Nanobody substitutions against a Sulfobacillus HEPN domain protein

A leucine surrounded by acidic residues marked the binding site on the target, a HEPN domain-containing protein from Sulfobacillus thermosulfidooxidans. All structures and binding outcomes here were predicted by computation, and none came from an assay.

Target sequence: MRERFSMNDPVKMWRAYAQEDLDVARHAVSVGWLNSACFHAQQCGEKWLKALLTYYGQPVPRSHDLDYLADLVEPFAKNVGDIREATLVLTEYAVSSRYPSPLEIDVDEAAQAVSYAQQIQEWAEVHLARSAD

Starting nanobody (VHH): DVQLVESGGGLVQPGGSLRLSCAASGDISGIFTMGWYRQAPGKQRELVATISDSDRLVYADSVKGRFTISRDNAKNTVYLQMNSLRPEDTAVYYCNARKRIDDENIAMYWGQGTLVTVSS

This is the structural model for those sequences.
């Protein structure tokens, strides 16, 4: 029988799911699934911001708007400006549109989306690494 | 429905200036951020600048110090003042608006684009 684990650490769960999304996004780029890559890059960024809200004891809204989530994290975190471009661009990939986008996702755009997700992850990990304080 | 109409594009020499305008009309209630993206031939689309309904400004690193975004709420219009233009700024510039649909979801709207050519 496997050792019983505490399920009292939702931050750990958010982090694990965010890492899974980043791994899926990277793979999707490599096989040419460019829409999926951007979707999972957005999900990675969203889950990291929700991990921080959870860590800071704040409500976690249902929103997919990463720039809004960053606003909610900003009172508790440093250097949110470092991820503002990333949150604005990634939010595009989770929006509901009444019109087809005139712009097609190519491999360079999908790779940029993955890079933005990585930037948010690295920024967030710095904040969680400071938790001993 | 939201309509976005860009104007102000054109041909300009390196070092010159242009001012782009984007007028929003239609069902503009709920728009909370407007901005500019650009796409050069053979290149990926990139963010240029945004302005939120709380006047938070975001600029791409490549345009910081040269471009300024602003808005006129009375006219539902955002402007992009582009100074010290370089050949690499050559692109079609697209206006973008973000609108809240509900507490969970947003929608994006795009203009038809305006061409900026920086060439000697």
């Amino acid at each position: 029988m496997r050792e019983r684990f505490s399920m009292n650490d939702p931050v750990k769960m958010w982090r694990a799911y965010a890492q899974e999304d980043l791994d899926v996004a990277r793979h999707a780029v490599s096989v040419g699934w460019l829409n999926s890559a951007c979707f999972h890059a957005q999900q990675c960024g969203e889950k990291w911001l929700k991990a921080l809200l959870t860590y800071y004891g704040q409500p976690v809204p249902r929103s997919h708007d990463l720039d809004y989530l960053a606003d909610l994290v900003e009172p508790f975190a440093k250097n949110v400006g470092d991820i503002r471009e990333a949150t604005l661009v990634l939010t595009e990939y989770a929006v509901s549109s009444r019109y087809p986008s005139p712009l097609e996702i190519d491999v360079d755009e999908a790779a940029q989306a993955v890079s933005y997700a990585q930037q948010i992850q690295e920024w967030a990990e710095v904040h969680l690494a400071r938790s001993a304080d | 429905d939201v309509q976005l109409v860009e104007s102000g594009g054109g041909l300009v020499q390196p070092g010159g200036s242009l001012r782009l305008s984007c007028a929003a009309s239609g069902d503009i209630s709920g728009i909370f951020t407007m901005g500019w993206y650009r796409q050069a031939p053979g290149k990926q689309r990139e963010l240029v600048a945004t302005i939120s309904d709380s006047d938070r400004l975001v600029y791409a690193d490549s345009v910081k110090g040269r471009f300024t975004i602003s808005r006129d709420n009375a006219k539902n219009t955002v402007y992009l003042q582009m100074n010290s233009l370089r050949p690499e700024d050559t692109a079609v510039y697209y206006c973008n608006a973000r609108k809240r649909i509900d507490d969970e979801n947003i929608a994006m709207y795009w203009g038809q684009g305006t061409l900026v050519t920086v060439s000697s």

That leucine was the target's Leu88, on a helix that also carried Thr91 and Glu92. Numbering runs sequentially along each chain, without an antibody scheme. Each round was built on and compared with the baseline, the best design up to that point.

Round 1. Lysine went in place of Arg98 in the binder's CDR3, where the arginine had rested against the target's Leu88 and hydrogen-bonded to its backbone. Predicted binding was weaker. The lysine touched the target's Thr91 instead, while the binder's Ile106 lost its contact there. Keeping the charge without the hydrogen bond was probably a poor trade.

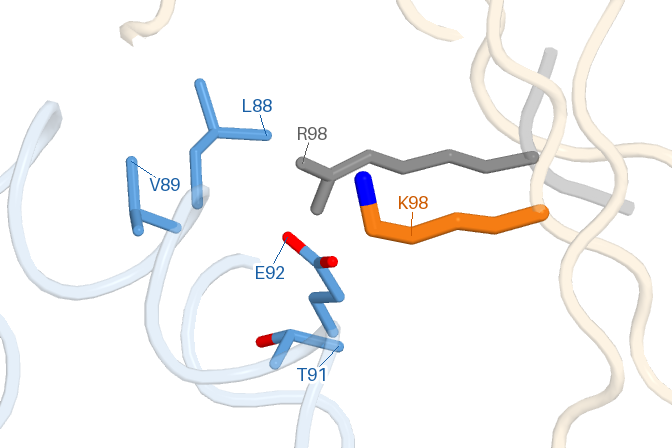
Lysine (orange) in place of the binder's Arg98 (gray), with target Leu88, Val89, Thr91 and Glu92 in blue. Here and below, any dashes link polar atoms that lie close in one sampled model; some don't hold up in repeat predictions, and the text doesn't count them.

Round 2. Leucine was tried in place of the same Arg98, again removing a partner of the target's Leu88. Predicted affinity rose, and Leu98 entered the baseline. It lay against the target's Thr91 and Glu92. Among other shifts, the binder's Phe32 reached Thr91 and its Tyr37 hydrogen-bonded to Glu92. Despite the acids nearby, this spot seemed to prefer nonpolar packing to a positive charge.

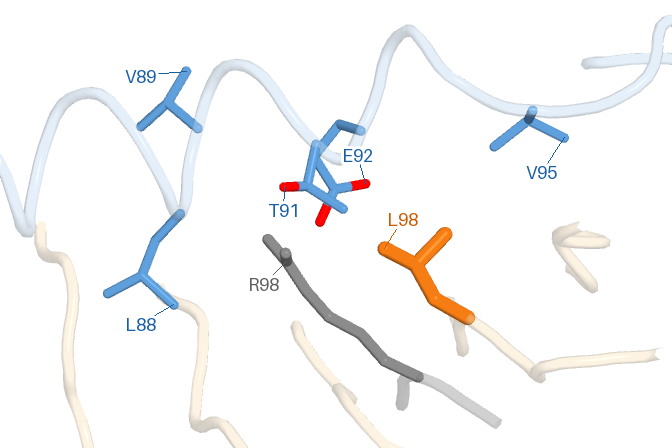
Leucine in place of Arg98, with target Leu88, Val89, Thr91, Glu92 and Val95.

Round 3. CDR3 received serine in place of Asp103, which had only grazed the target's Arg62 and Ser63. The variant underperformed in silico. Serine remained just as peripheral, and the binder's Arg56 lost contact with the target's Leu88. The local contacts offered no clear explanation.

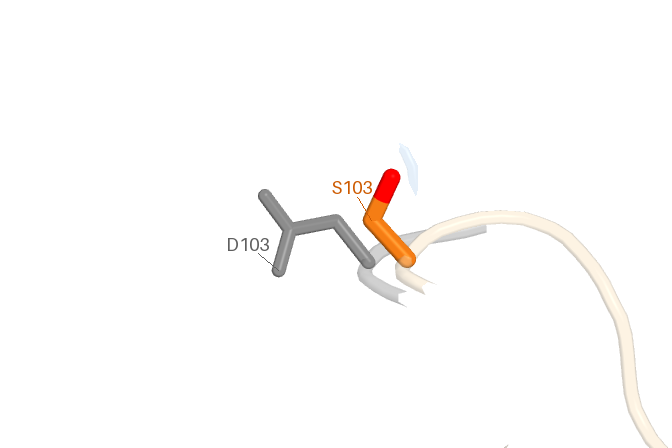
Serine in place of Asp103, with no target residue near enough to draw.

Round 4. In CDR1, tyrosine went in place of Phe32, whose ring had leaned on the target's Asp65 and Thr91. Predicted affinity fell sharply. Tyrosine hydrogen-bonded to Asp65 but left Thr91, the nanobody shifted, and its Tyr37 lost the bond to the target's Glu92. Accommodating the hydroxyl may have cost more than the new bond supplied.

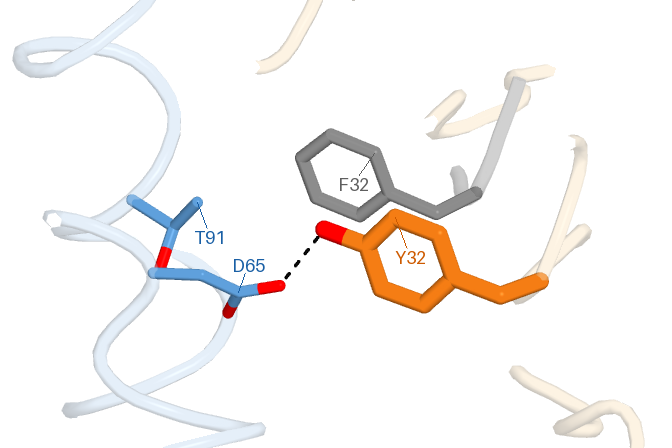
Tyrosine in place of Phe32, with target Asp65 and Thr91.

Round 5. The binder took lysine in place of Arg56 in CDR2 and phenylalanine in place of Tyr109 in CDR3. The arginine had formed salt bridges with the target's Asp67 and Asp71 and touched Arg84 and Leu88, while the tyrosine had met the target's Tyr99. Predicted binding was far weaker, and the nanobody could not be placed reliably. Lysine may have been unable to span the aspartates as arginine's broad guanidinium group did, but neither substitution was tested alone.

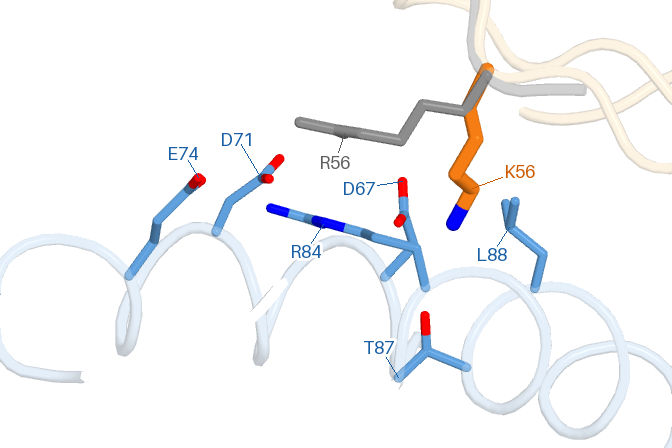
Lysine in place of Arg56, laid onto the earlier pose, with target residues including Asp67, Asp71, Arg84 and Leu88.

Round 6. Valine in place of Leu98 came with glutamate in place of Asp103, both in CDR3. The leucine had contacted the target's Thr91 and Glu92, and the aspartate had skimmed its Arg62 and Ser63. This pair was expected to reduce affinity greatly. No trustworthy binding arrangement emerged. Valine may have been too short, although its effect could not be separated from glutamate's.

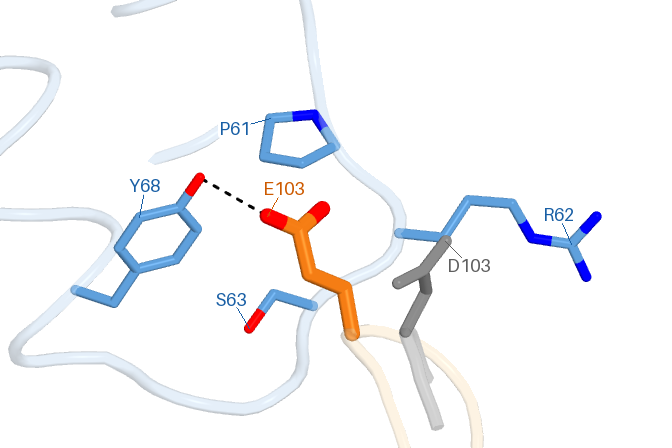
Glutamate in place of Asp103, with target Pro61, Arg62, Ser63 and Tyr68.

Round 7. Asparagine went in place of Ser52, a CDR2 residue that had scarcely reached the target's Asp67 and Leu88. The design outperformed the baseline in silico and replaced it. Asn52 hydrogen-bonded to Asp67 and settled against Leu88, suggesting that the longer amide closed a gap that serine had left open.

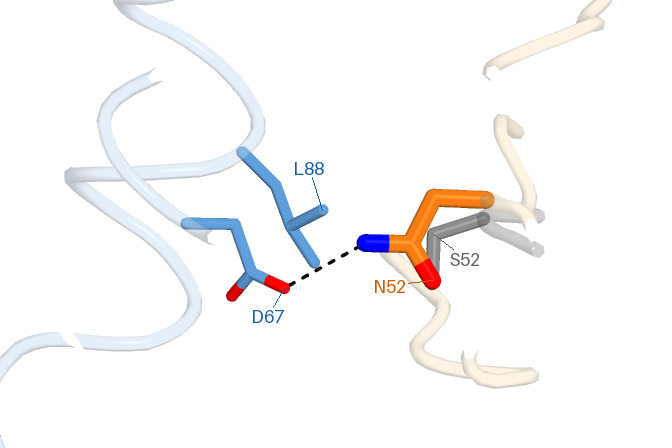
Asparagine in place of Ser52, with target Asp67 and Leu88.

Round 8. Tyrosines were put in place of Val58 in CDR2 and Ala107 in CDR3. The valine had touched the target's Glu85, and the alanine had brushed its Val95. Predicted binding was stronger, so both were kept. Tyr58 spread across the target's Glu85, Leu88 and Val89, whereas Tyr107 only grazed Val95 and Ser97. The binder's Asn105 also gained contact with the target's Ser96. Broader coverage of the helix was a plausible reason, but the credit belonged to the pair.

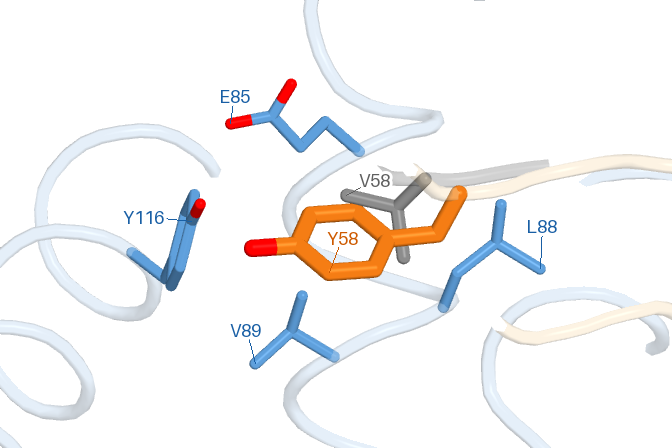
Tyrosine in place of Val58, with target Glu85, Leu88, Val89 and Tyr116.

Round 9. Tryptophan in place of Tyr58 was combined with isoleucine in place of Leu98. The tyrosine had covered the target's Glu85, Leu88 and Val89, and the leucine its Thr91 and Glu92. Predicted affinity fell. Tryptophan found no new partners, isoleucine missed Thr91, and the binder's Glu104 and Asn105 lost some packing. Like valine, isoleucine branches near the backbone and may have fitted poorly, but both were tried only alongside other substitutions.

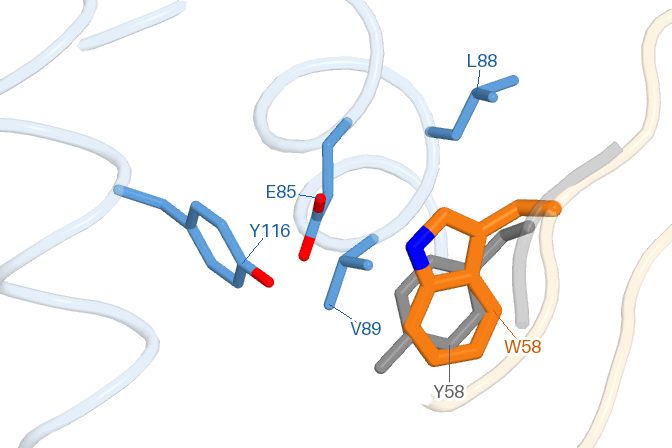
Tryptophan in place of Tyr58, with target Glu85, Leu88, Val89 and Tyr116.

Round 10. Methionine was tried in place of Phe32, the CDR1 neighbor of the target's Asp65 and Thr91. Predicted binding was about the same, and the baseline stood. Methionine kept only the Asp65 contact, while the binder's Met108 gained a backbone hydrogen bond with the target's Ser97. An aromatic ring therefore appeared dispensable at position 32.

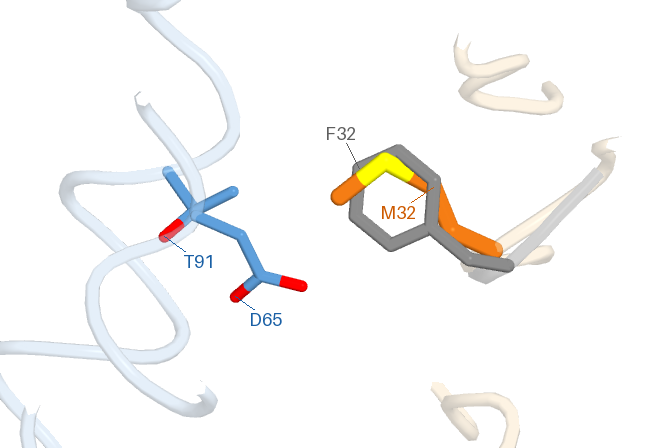
Methionine in place of Phe32, with target Asp65 and Thr91.

Round 11. CDR2 received isoleucine in place of Leu57, which had made only glancing contact with the target's Leu88. Predicted affinity held steady, and leucine stayed. Isoleucine was equally marginal to the interface, which probably explained why its shape mattered little.

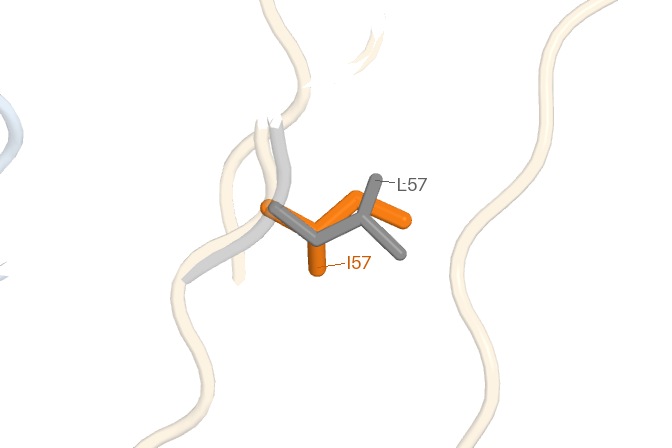
Isoleucine in place of Leu57, with no target residue near enough to draw.

Round 12. Tyrosine went in place of Glu104 in CDR3. The glutamate had lain against the target's Arg62, forming a salt bridge, and shared a backbone hydrogen bond with its His64. The variant ran level in silico and was not adopted. Tyrosine preserved the packing and backbone bond and hydrogen-bonded to Arg62, perhaps compensating for the lost charge pair.

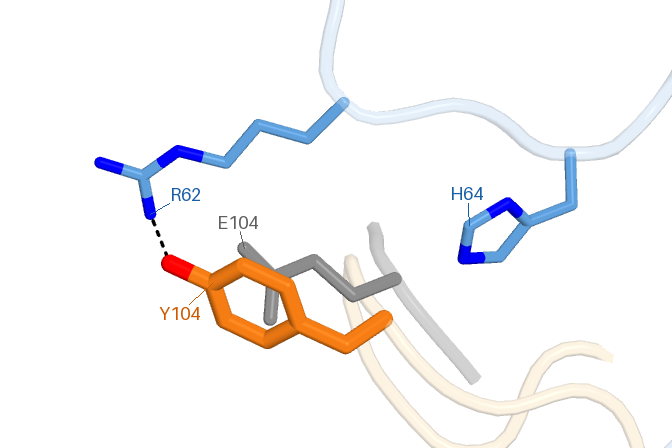
Tyrosine in place of Glu104, with target Arg62 and His64.

Round 13. The substitution was tyrosine in place of Asn105, a CDR3 residue that had touched and hydrogen-bonded to the target's Ser96. Predicted affinity hardly moved, so asparagine remained. The ring still rested on Ser96 without the hydrogen bond, suggesting that the bond contributed little or that packing made up for it.

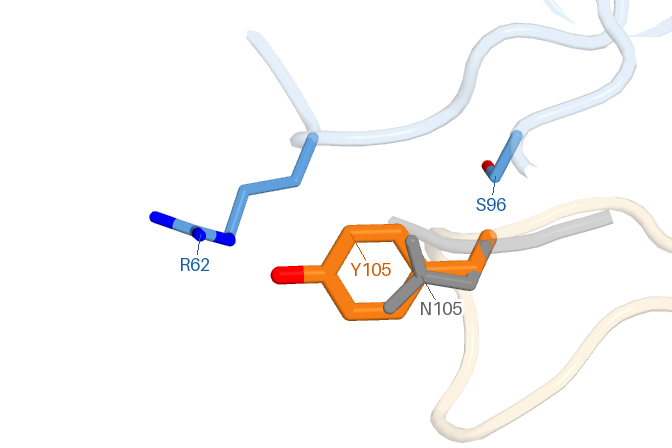
Tyrosine in place of Asn105, with target Arg62 and Ser96.

Round 14. Serine in place of Asp103 was tried on the current baseline, where the aspartate still sat at the fringe of the target's Arg62 and Ser63. Predicted binding was essentially unchanged, and serine was not kept. It made the same faint contacts, while the binder's Tyr107 gained a hydrogen bond to the target's Arg98. The contrast with round 3 suggested that the effect depended on the surrounding design.

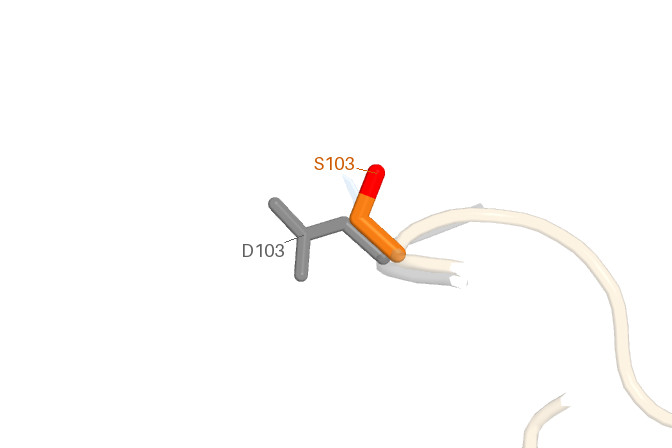
Serine in place of Asp103, with no target residue close enough to show.

Round 15. Tryptophan went in place of Asp103, at that same edge beside the target's Arg62 and Ser63. Predicted affinity was comparable, leaving the baseline in place. The indole lay against Arg62, and the binder's Trp110 picked up the target's Ser101. Extra contact at this rim apparently added little.

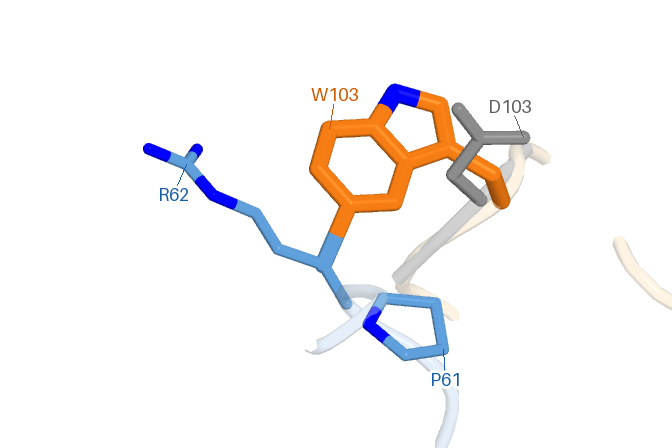
Tryptophan in place of Asp103, with target Pro61 and Arg62.

The best design came from round 8 and carried Asn52, Tyr58, Leu98 and Tyr107. Its predicted binding was far stronger than the starting nanobody's, and its interface was modelled with confidence.

Final sequence: DVQLVESGGGLVQPGGSLRLSCAASGDISGIFTMGWYRQAPGKQRELVATINDSDRLYYADSVKGRFTISRDNAKNTVYLQMNSLRPEDTAVYYCNALKRIDDENIYMYWGQGTLVTVSS

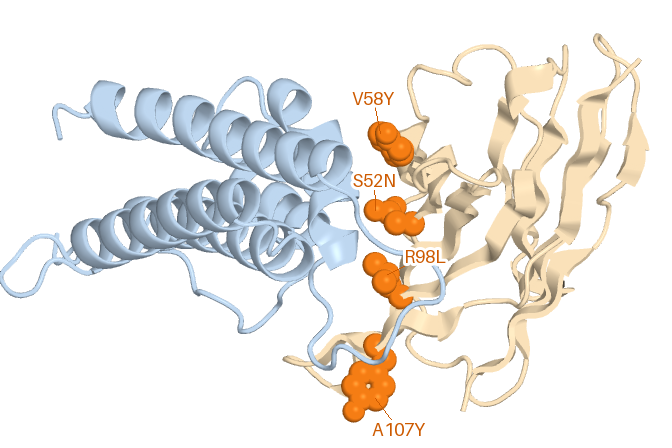
The final complex, with the target pale blue, the binder pale orange and the substituted side chains as orange spheres.

Overall, the predictions favored a binder that covered the target's helix from Glu85 to Glu92 and offered polar partners to the surrounding acids. On the binder, that meant leucine at 98, asparagine at 52 facing the target's Asp67, phenylalanine or methionine at 32, and tyrosine at 58, introduced together with Tyr107. They also favored retaining Arg56, beside the target's Asp67 and Asp71, along with Tyr109. Binder positions 57, 104 and 105 tolerated the substitutions tried, while 103 depended on context. The predictions argued against a positive charge at 98 and tyrosine at 32 and, less certainly because these came in pairs, against valine or isoleucine at 98, lysine at 56 and tryptophan at 58.